# Editing a minibinder against a CopG family protein

The binder covers a stretch of β-strands, with neighbouring loops and helices, where exposed aromatic rings lie among charged side chains. This surface belongs to a CopG family ribbon-helix-helix protein from a Nitrososphaerales archaeon.

Target sequence: MVKKFISISLPKDIVDRIDMIIKAGTLGYDSRPEFIKESVRKRLSELGHESGQTVRPFRIWDVTVDRVTIFDEMINRWVNIFIKEGVMTCELDRSEDCVHTKFVVEIPEVIAQFKRMGWKLPR

Starting binder: SNAEVNDLMQEMAPIFGAVMNNTAMPLEERLRLARGLIRGARRLIRYVERNRRLRDYAHFLRPFRKLVRELRKAARRLRRAIAAQ

Structure prediction before any mutation:
């Protein structure tokens, strides 16, 4: 399946405020998509702590057939998750079941890879 | 070795985090750090590329090339923010 993009509509007032920030250059963003994506990423990171669920601020860095690299913004570290025969191992936590592996199993590219290989997704 | 390359990358992580997310740090300092990290990452890329014994590390270069791209974006944003003060 091809990666999907979803369009959303925003009130003109909010978009005009974003355009003012971009034009002024005060925060250094160059476009509406750049500003919106970073703002949403930061807000989602904040809500993980407030919701009582562990939504950690992870950035997907690299995805290969045998490794996923993420950046953990809580601890400011790159974290490698190795994949071998359907088993994920977090290099940092030395565990097959941690907050990092739980994040990685939900990445669409990883899900697609597990399906192609006939592997069951870890819990 | 693989361990040395990985350790060097991890040494950059706190500084990268500060460049991207530490809004308490002065913009000029964040920009200086971003430029320093770009230079360091490029030196490491060149070191790996020149050393034929390290050819098996080619897939580790992708994360460093991505790091340089992200830092250049951040540096551009920081320069614009400084100019707007």

All structures are computer models, and the effects on binding are predicted from them, not measured.

## Step 1: K66E and A81G

Do K66E and A81G improve the modelled fit to the target?

Result: No, predicted binding worsens, so the starting design remains the running best. In binder helix 3, Lys66 lies against target Trp61, while Ala81 has no steady contact. The variant has no reliable placement. Glutamate may suit the ring poorly, or glycine may loosen the helix.

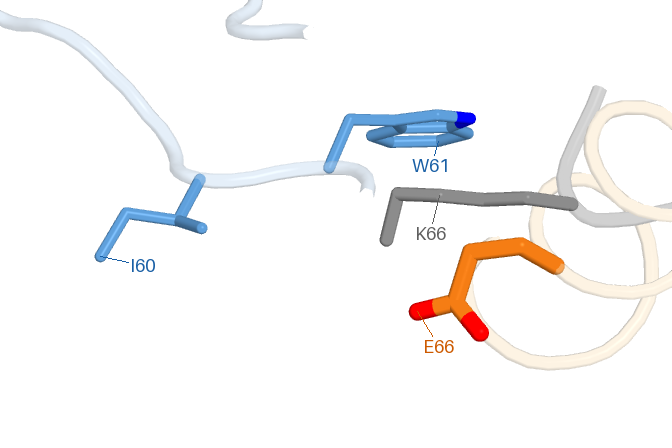
K66E, with the old side chain gray, the new one orange, and target Ile60 and Trp61 blue. Here and below, any dashes link polar atoms that lie close in one sampled model; some don't hold up in repeat predictions, and the text doesn't count them.

## Step 2: M20E and N21R

Could M20E and N21R boost affinity for the target?

Result: Yes, predicted binding improves, and both edits are carried forward. In binder helix 1, Met20 and Asn21 only graze the target. Now Glu20 forms a salt bridge with target Arg59, while Arg21 pairs with target Glu73 and hydrogen-bonds to target Asn76. Binder Ala13 also gains target Phe71. Each new charge has a like charge nearby, but the attractions apparently prevail.

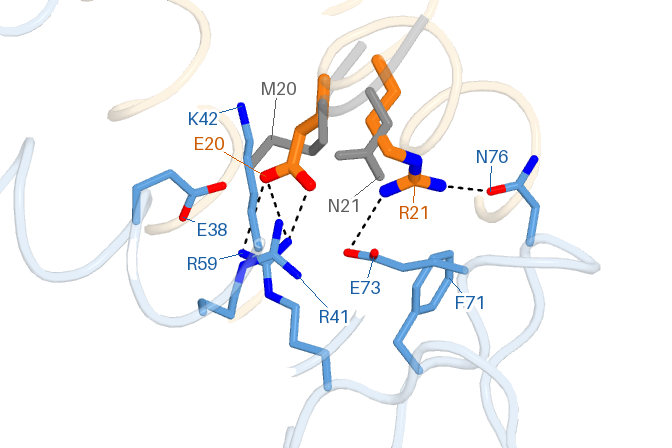
M20E and N21R, with target residues including Arg59, Glu73 and Asn76.

## Step 3: K66A and R80H

Is the K66A, R80H variant predicted to bind more tightly than the running best?

Result: No, computed binding is far weaker. Binder Ala66 still meets target Trp61. In helix 3, however, His80 loses arginine's hydrogen bonds to the target backbone at Ile22 and Tyr29, and binder Arg77 loses its salt bridge to target Glu34. Histidine may lack the necessary reach.

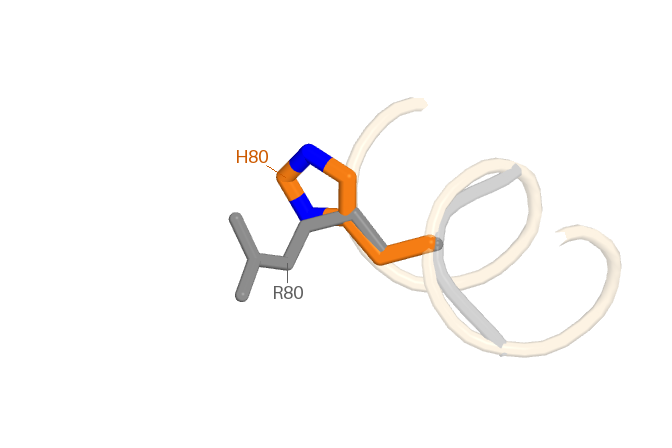
R80H, with the old binder laid onto the new pose and no target residue close enough to draw.

## Step 4: Q10L and K66E

Do Q10L and K66E compromise recognition of the target?

Result: Yes, predicted recognition suffers greatly, and no dependable pose emerges. Gln10, in binder helix 1, hydrogen-bonds to the backbone of target Trp78, which a leucine side chain cannot do. Glutamate beside target Trp61 could equally be responsible.

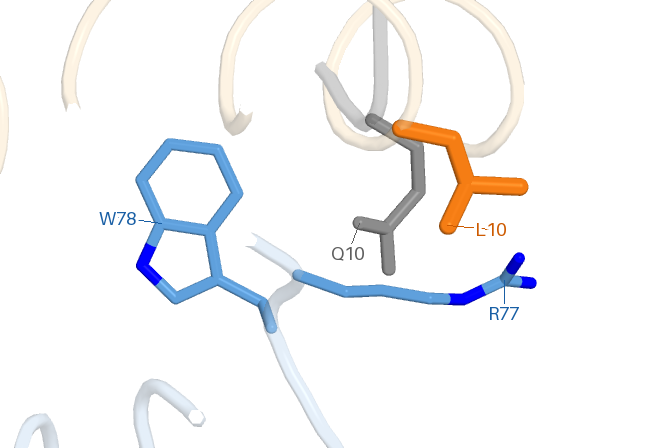
Q10L laid onto the earlier pose, with target Arg77 and Trp78.

## Step 5: H59F and R77E

True or false: H59F and R77E would cost the binder some of its binding.

Result: True, much predicted binding is lost. In binder helix 3, His59 brushes target Arg67 and Arg77 pairs with target Glu34. The variant cannot be placed confidently, so repulsion from the reversed charge is only a possible cause.

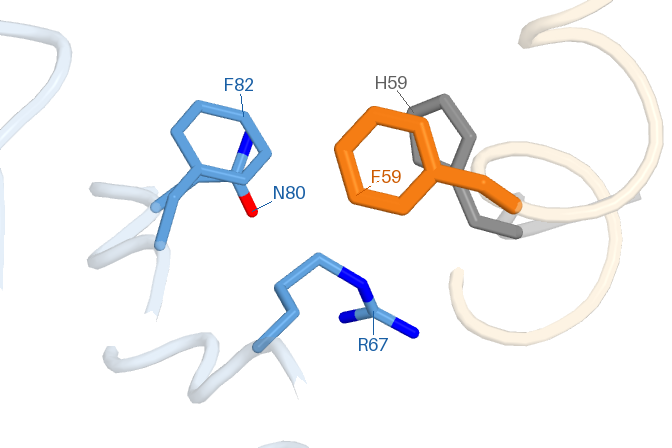
H59F, with target Arg67, Asn80 and Phe82.

## Step 6: A13I and E20V

Do A13I and E20V improve complementarity at the interface?

Result: No, predicted binding worsens sharply, leaving the pose uncertain. Ala13, in binder helix 1, nestles against target Phe71 and Trp78, where isoleucine may be too bulky. Binder Val20 also cannot keep the salt bridge to target Arg59.

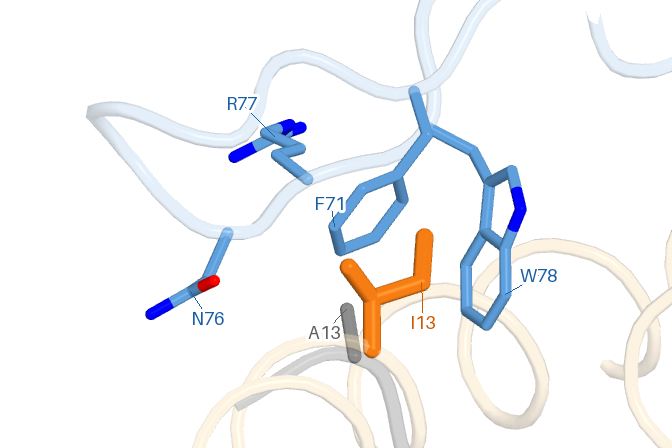
A13I laid onto the earlier pose, with target Phe71, Asn76, Arg77 and Trp78.

## Step 7: E20I and R62Y

Could E20I and R62Y strengthen the binder's hold?

Result: No, they are expected to weaken it greatly. Binder Ile20 rests against target Arg59, Phe71 and Glu73, and Tyr62, in helix 3, against target Asp62. The salt bridges to target Arg59 and Asp62 both vanish, and packing seems a poor substitute beside these charges.

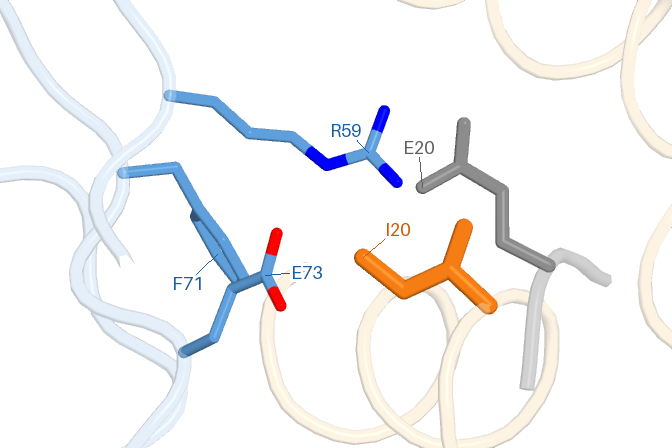
E20I, with target Arg59, Phe71 and Glu73.

## Step 8: E20M and A84I

Does the E20M, A84I variant bind more tightly than the running best in the model?

Result: No, predicted binding is much weaker. Restoring binder Met20 reduces the salt bridge with target Arg59 to a glancing touch. Near the end of binder helix 3, Ile84 loses alanine's contact with target Gly25 and Thr26, perhaps because that loop accommodates a small residue better.

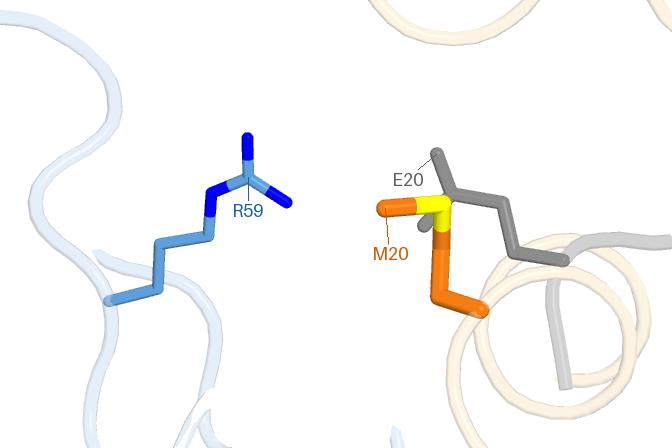
E20M, with target Arg59.

## Step 9: Q10H and M12E

Do Q10H and M12E impair recognition of the target?

Result: Yes, predicted recognition is badly impaired, with no trustworthy pose. In binder helix 1, Gln10 bonds to the backbone of target Trp78, and Met12 skims that residue. A charge near the ring may be unwelcome, but the contacts cannot separate the edits.

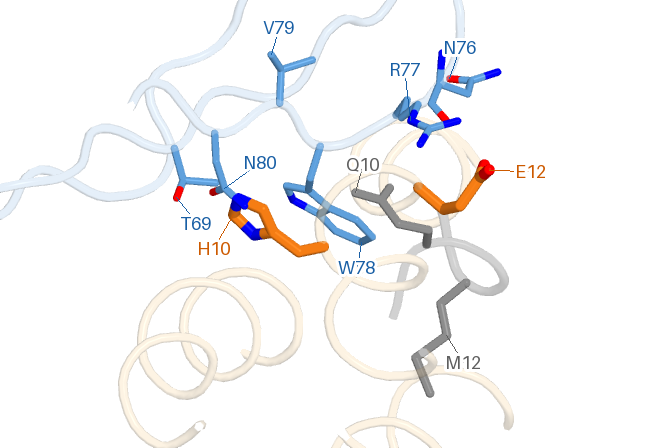
Q10H and M12E laid onto the earlier pose, with target residues including Arg77 and Trp78.

## Step 10: E70G and R80G

True or false: E70G and R80G would weaken binding.

Result: True, the predicted loss is large. In binder helix 3, Glu70 pairs with target Arg59 and leans on Trp61, while Arg80 meets the target loop around Tyr29. Neither glycine holds a contact, the pose shifts, and binder Arg21 loses its salt bridge to target Glu73. Glycines may also destabilize the helix.

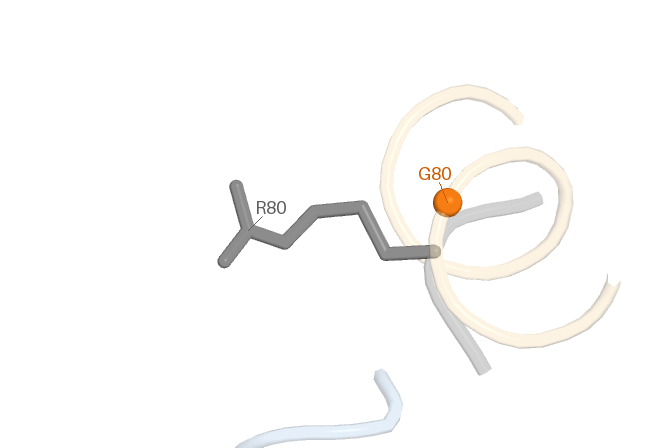
R80G, with the old binder laid onto the new pose and no target residue near enough to show.

## Step 11: K66I and R80H

Do K66I and R80H make the two surfaces a better match?

Result: No, predicted binding worsens. Binder Ile66 keeps target Trp61 and adds Asp62, but His80 again has no steady contact, and binder Arg77 again loses target Glu34. The setback is smaller than in step 3, suggesting that isoleucine covers the ring better than alanine.

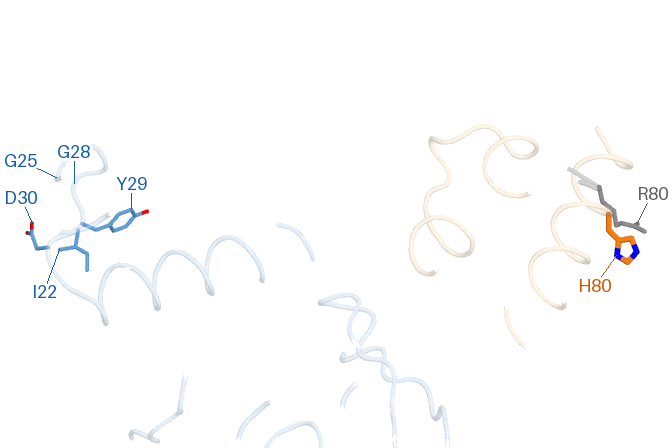
R80H, with target Ile22, Gly25, Gly28, Tyr29 and Asp30.

## Step 12: R62Y and E70V

Could R62Y and E70V raise affinity for the target?

Result: No, computed binding falls steeply, and no convincing pose is found. Binder Arg62 and Glu70 pair with target Asp62 and Arg59, respectively. Neutral replacements cannot form these salt bridges, which plausibly explains the fall.

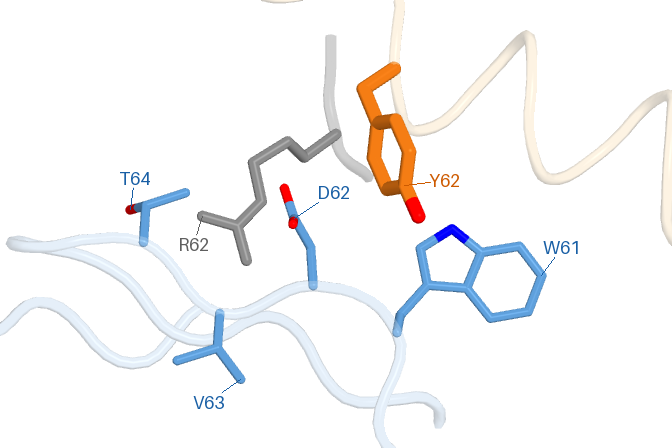
R62Y, with target Trp61, Asp62, Val63 and Thr64.

## Step 13: K66Y and R77F

Is the K66Y, R77F variant expected to bind more tightly than the running best?

Result: No, modelled binding is far weaker. Binder Tyr66 stays on target Trp61, but Phe77 gives up arginine's contacts with target Gly28, Tyr29 and Glu34. Binder Ala13 and Arg80 also lose packing, and new contacts from binder Arg62 and Pro63 apparently do not compensate.

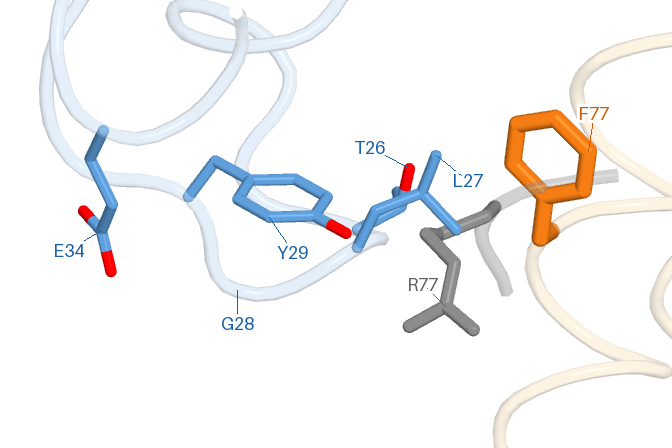
R77F, with target residues including Gly28, Tyr29 and Glu34.

## Step 14: M9A and P63L

Do M9A and P63L compromise recognition of the target?

Result: No, predicted recognition improves greatly, and both edits join the running best. In binder helix 1, Ala9 touches target Trp78 as methionine does. In helix 3, Leu63 keeps proline's backbone hydrogen bond to target Trp61 and adds packing against both tryptophans. Elsewhere, binder Asp56 pairs with target Arg67, binder His59 meets target Thr69, and binder Lys66 bonds to the backbone of target Ile60. Leucine plausibly covers the rings and regularizes the helix, though neither edit is tested alone.

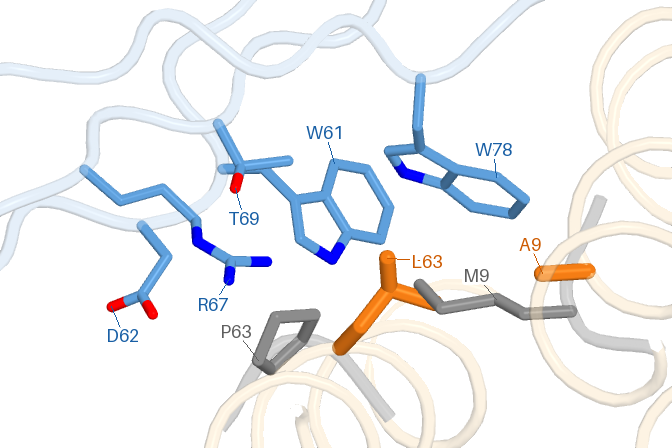
P63L and M9A, with target Trp61, Asp62, Arg67, Thr69 and Trp78.

## Step 15: Q10V and R77K

True or false: Q10V and R77K would cost the binder some affinity.

Result: False, predicted binding is about the same, though the edits are not kept. Binder Val10 still touches target Arg77 but loses Trp78. Binder Lys77 loses target Gly28, Tyr29 and Glu34, and binder Arg80 also sheds contacts. The contacts do not explain the level outcome; they may be dispensable in this design.

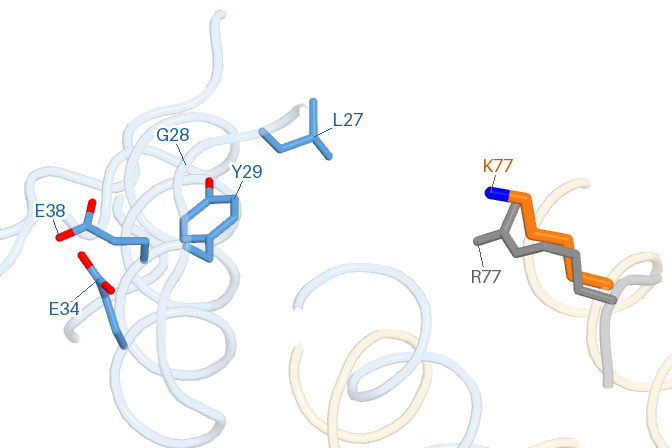
R77K, with target Leu27, Gly28, Tyr29, Glu34 and Glu38.

## Step 16: P14E and A81E

Do P14E and A81E improve complementarity with the target?

Result: No, predicted binding is essentially unchanged, and the running best stands. In binder helix 1, Glu14 merely grazes target Asn76, as proline does. Binder Glu81 loses alanine's faint touch on the target loop from Gly25 to Gly28. Both sites seem peripheral, although binder Gln10 and Arg77 lose some packing.

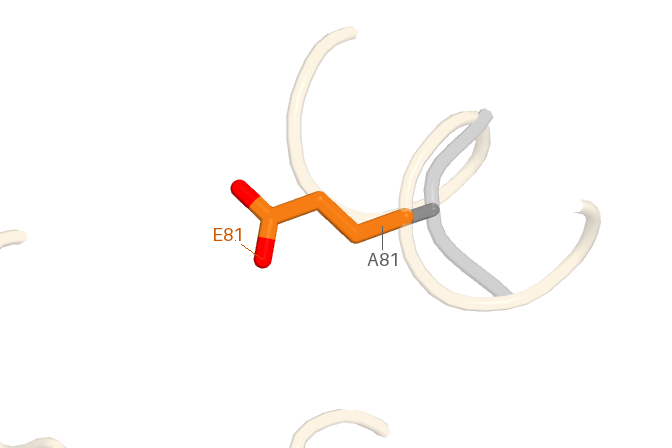
A81E, with the old binder laid onto the new pose and no target residue within drawing range.

## Step 17: H59M and L63F

Could H59M and L63F boost binding to the target?

Result: No, they are predicted to reduce it. Binder Met59 loses histidine's hydrogen bond to target Arg67 and its packing against Thr69. Binder Phe63 retains leucine's contacts, but binder Ala13, Arg62 and Lys66 lose some of theirs. The missing polar bond or crowding by the larger ring could be responsible.

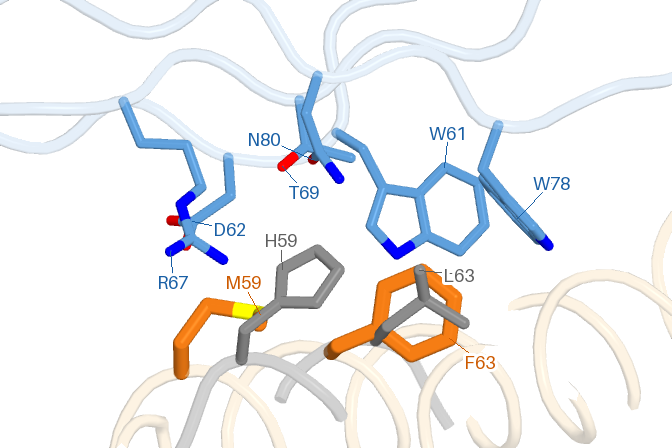
L63F and H59M, with target residues including Trp61, Arg67, Thr69 and Trp78.

## Step 18: F16Q and L67W

Is the F16Q, L67W variant predicted to bind more tightly than the running best?

Result: No, computed binding is much weaker. In binder helix 1, Phe16 presses against target Arg59, Trp61 and Phe71, whereas Gln16 hardly reaches the surface. In helix 3, Trp67 meets both target tryptophans, as leucine does. Lost aromatic packing is a likely cause, though tryptophan's bulk may contribute.

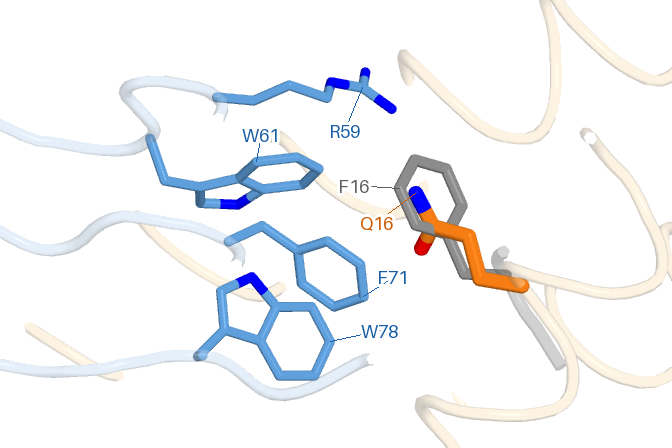
F16Q, with target Arg59, Trp61, Phe71 and Trp78.

## What this target wants

The best design carries M9A, M20E, N21R and P63L and is predicted to bind far better than the start.

Final binder: SNAEVNDLAQEMAPIFGAVERNTAMPLEERLRLARGLIRGARRLIRYVERNRRLRDYAHFLRLFRKLVRELRKAARRLRRAIAAQ

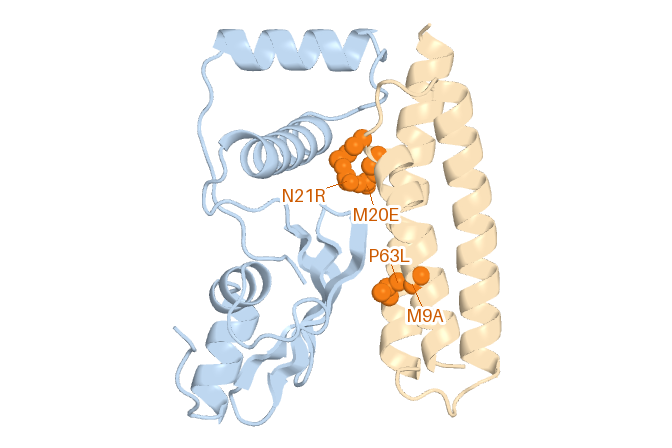
The final complex, with the target pale blue, the binder pale orange and the changed side chains as orange spheres.

The predictions favor a nonpolar centre over target Trp61, Phe71 and Trp78, built from small binder residues at 9 and 13, phenylalanine at 16, and leucines at 63 and 67.

Around it, they favor matched charges: binder Glu20 and Glu70 with target Arg59, binder Arg21 with target Glu73, binder Arg62 with target Asp62, and binder Asp56 with target Arg67. Binder His59 and Lys66 add hydrogen bonds. Binder Arg77 and Arg80 reach the acidic patch at target Asp30 and Glu34, although the final design tolerates R77K together with Q10V.

Because edits come in pairs, individual blame is uncertain. Still, the predictions argue against neutralizing binder positions 20, 62, 70 or 80, placing glutamate at 66 or 77, making position 16 polar, or adding glycine to helix 3.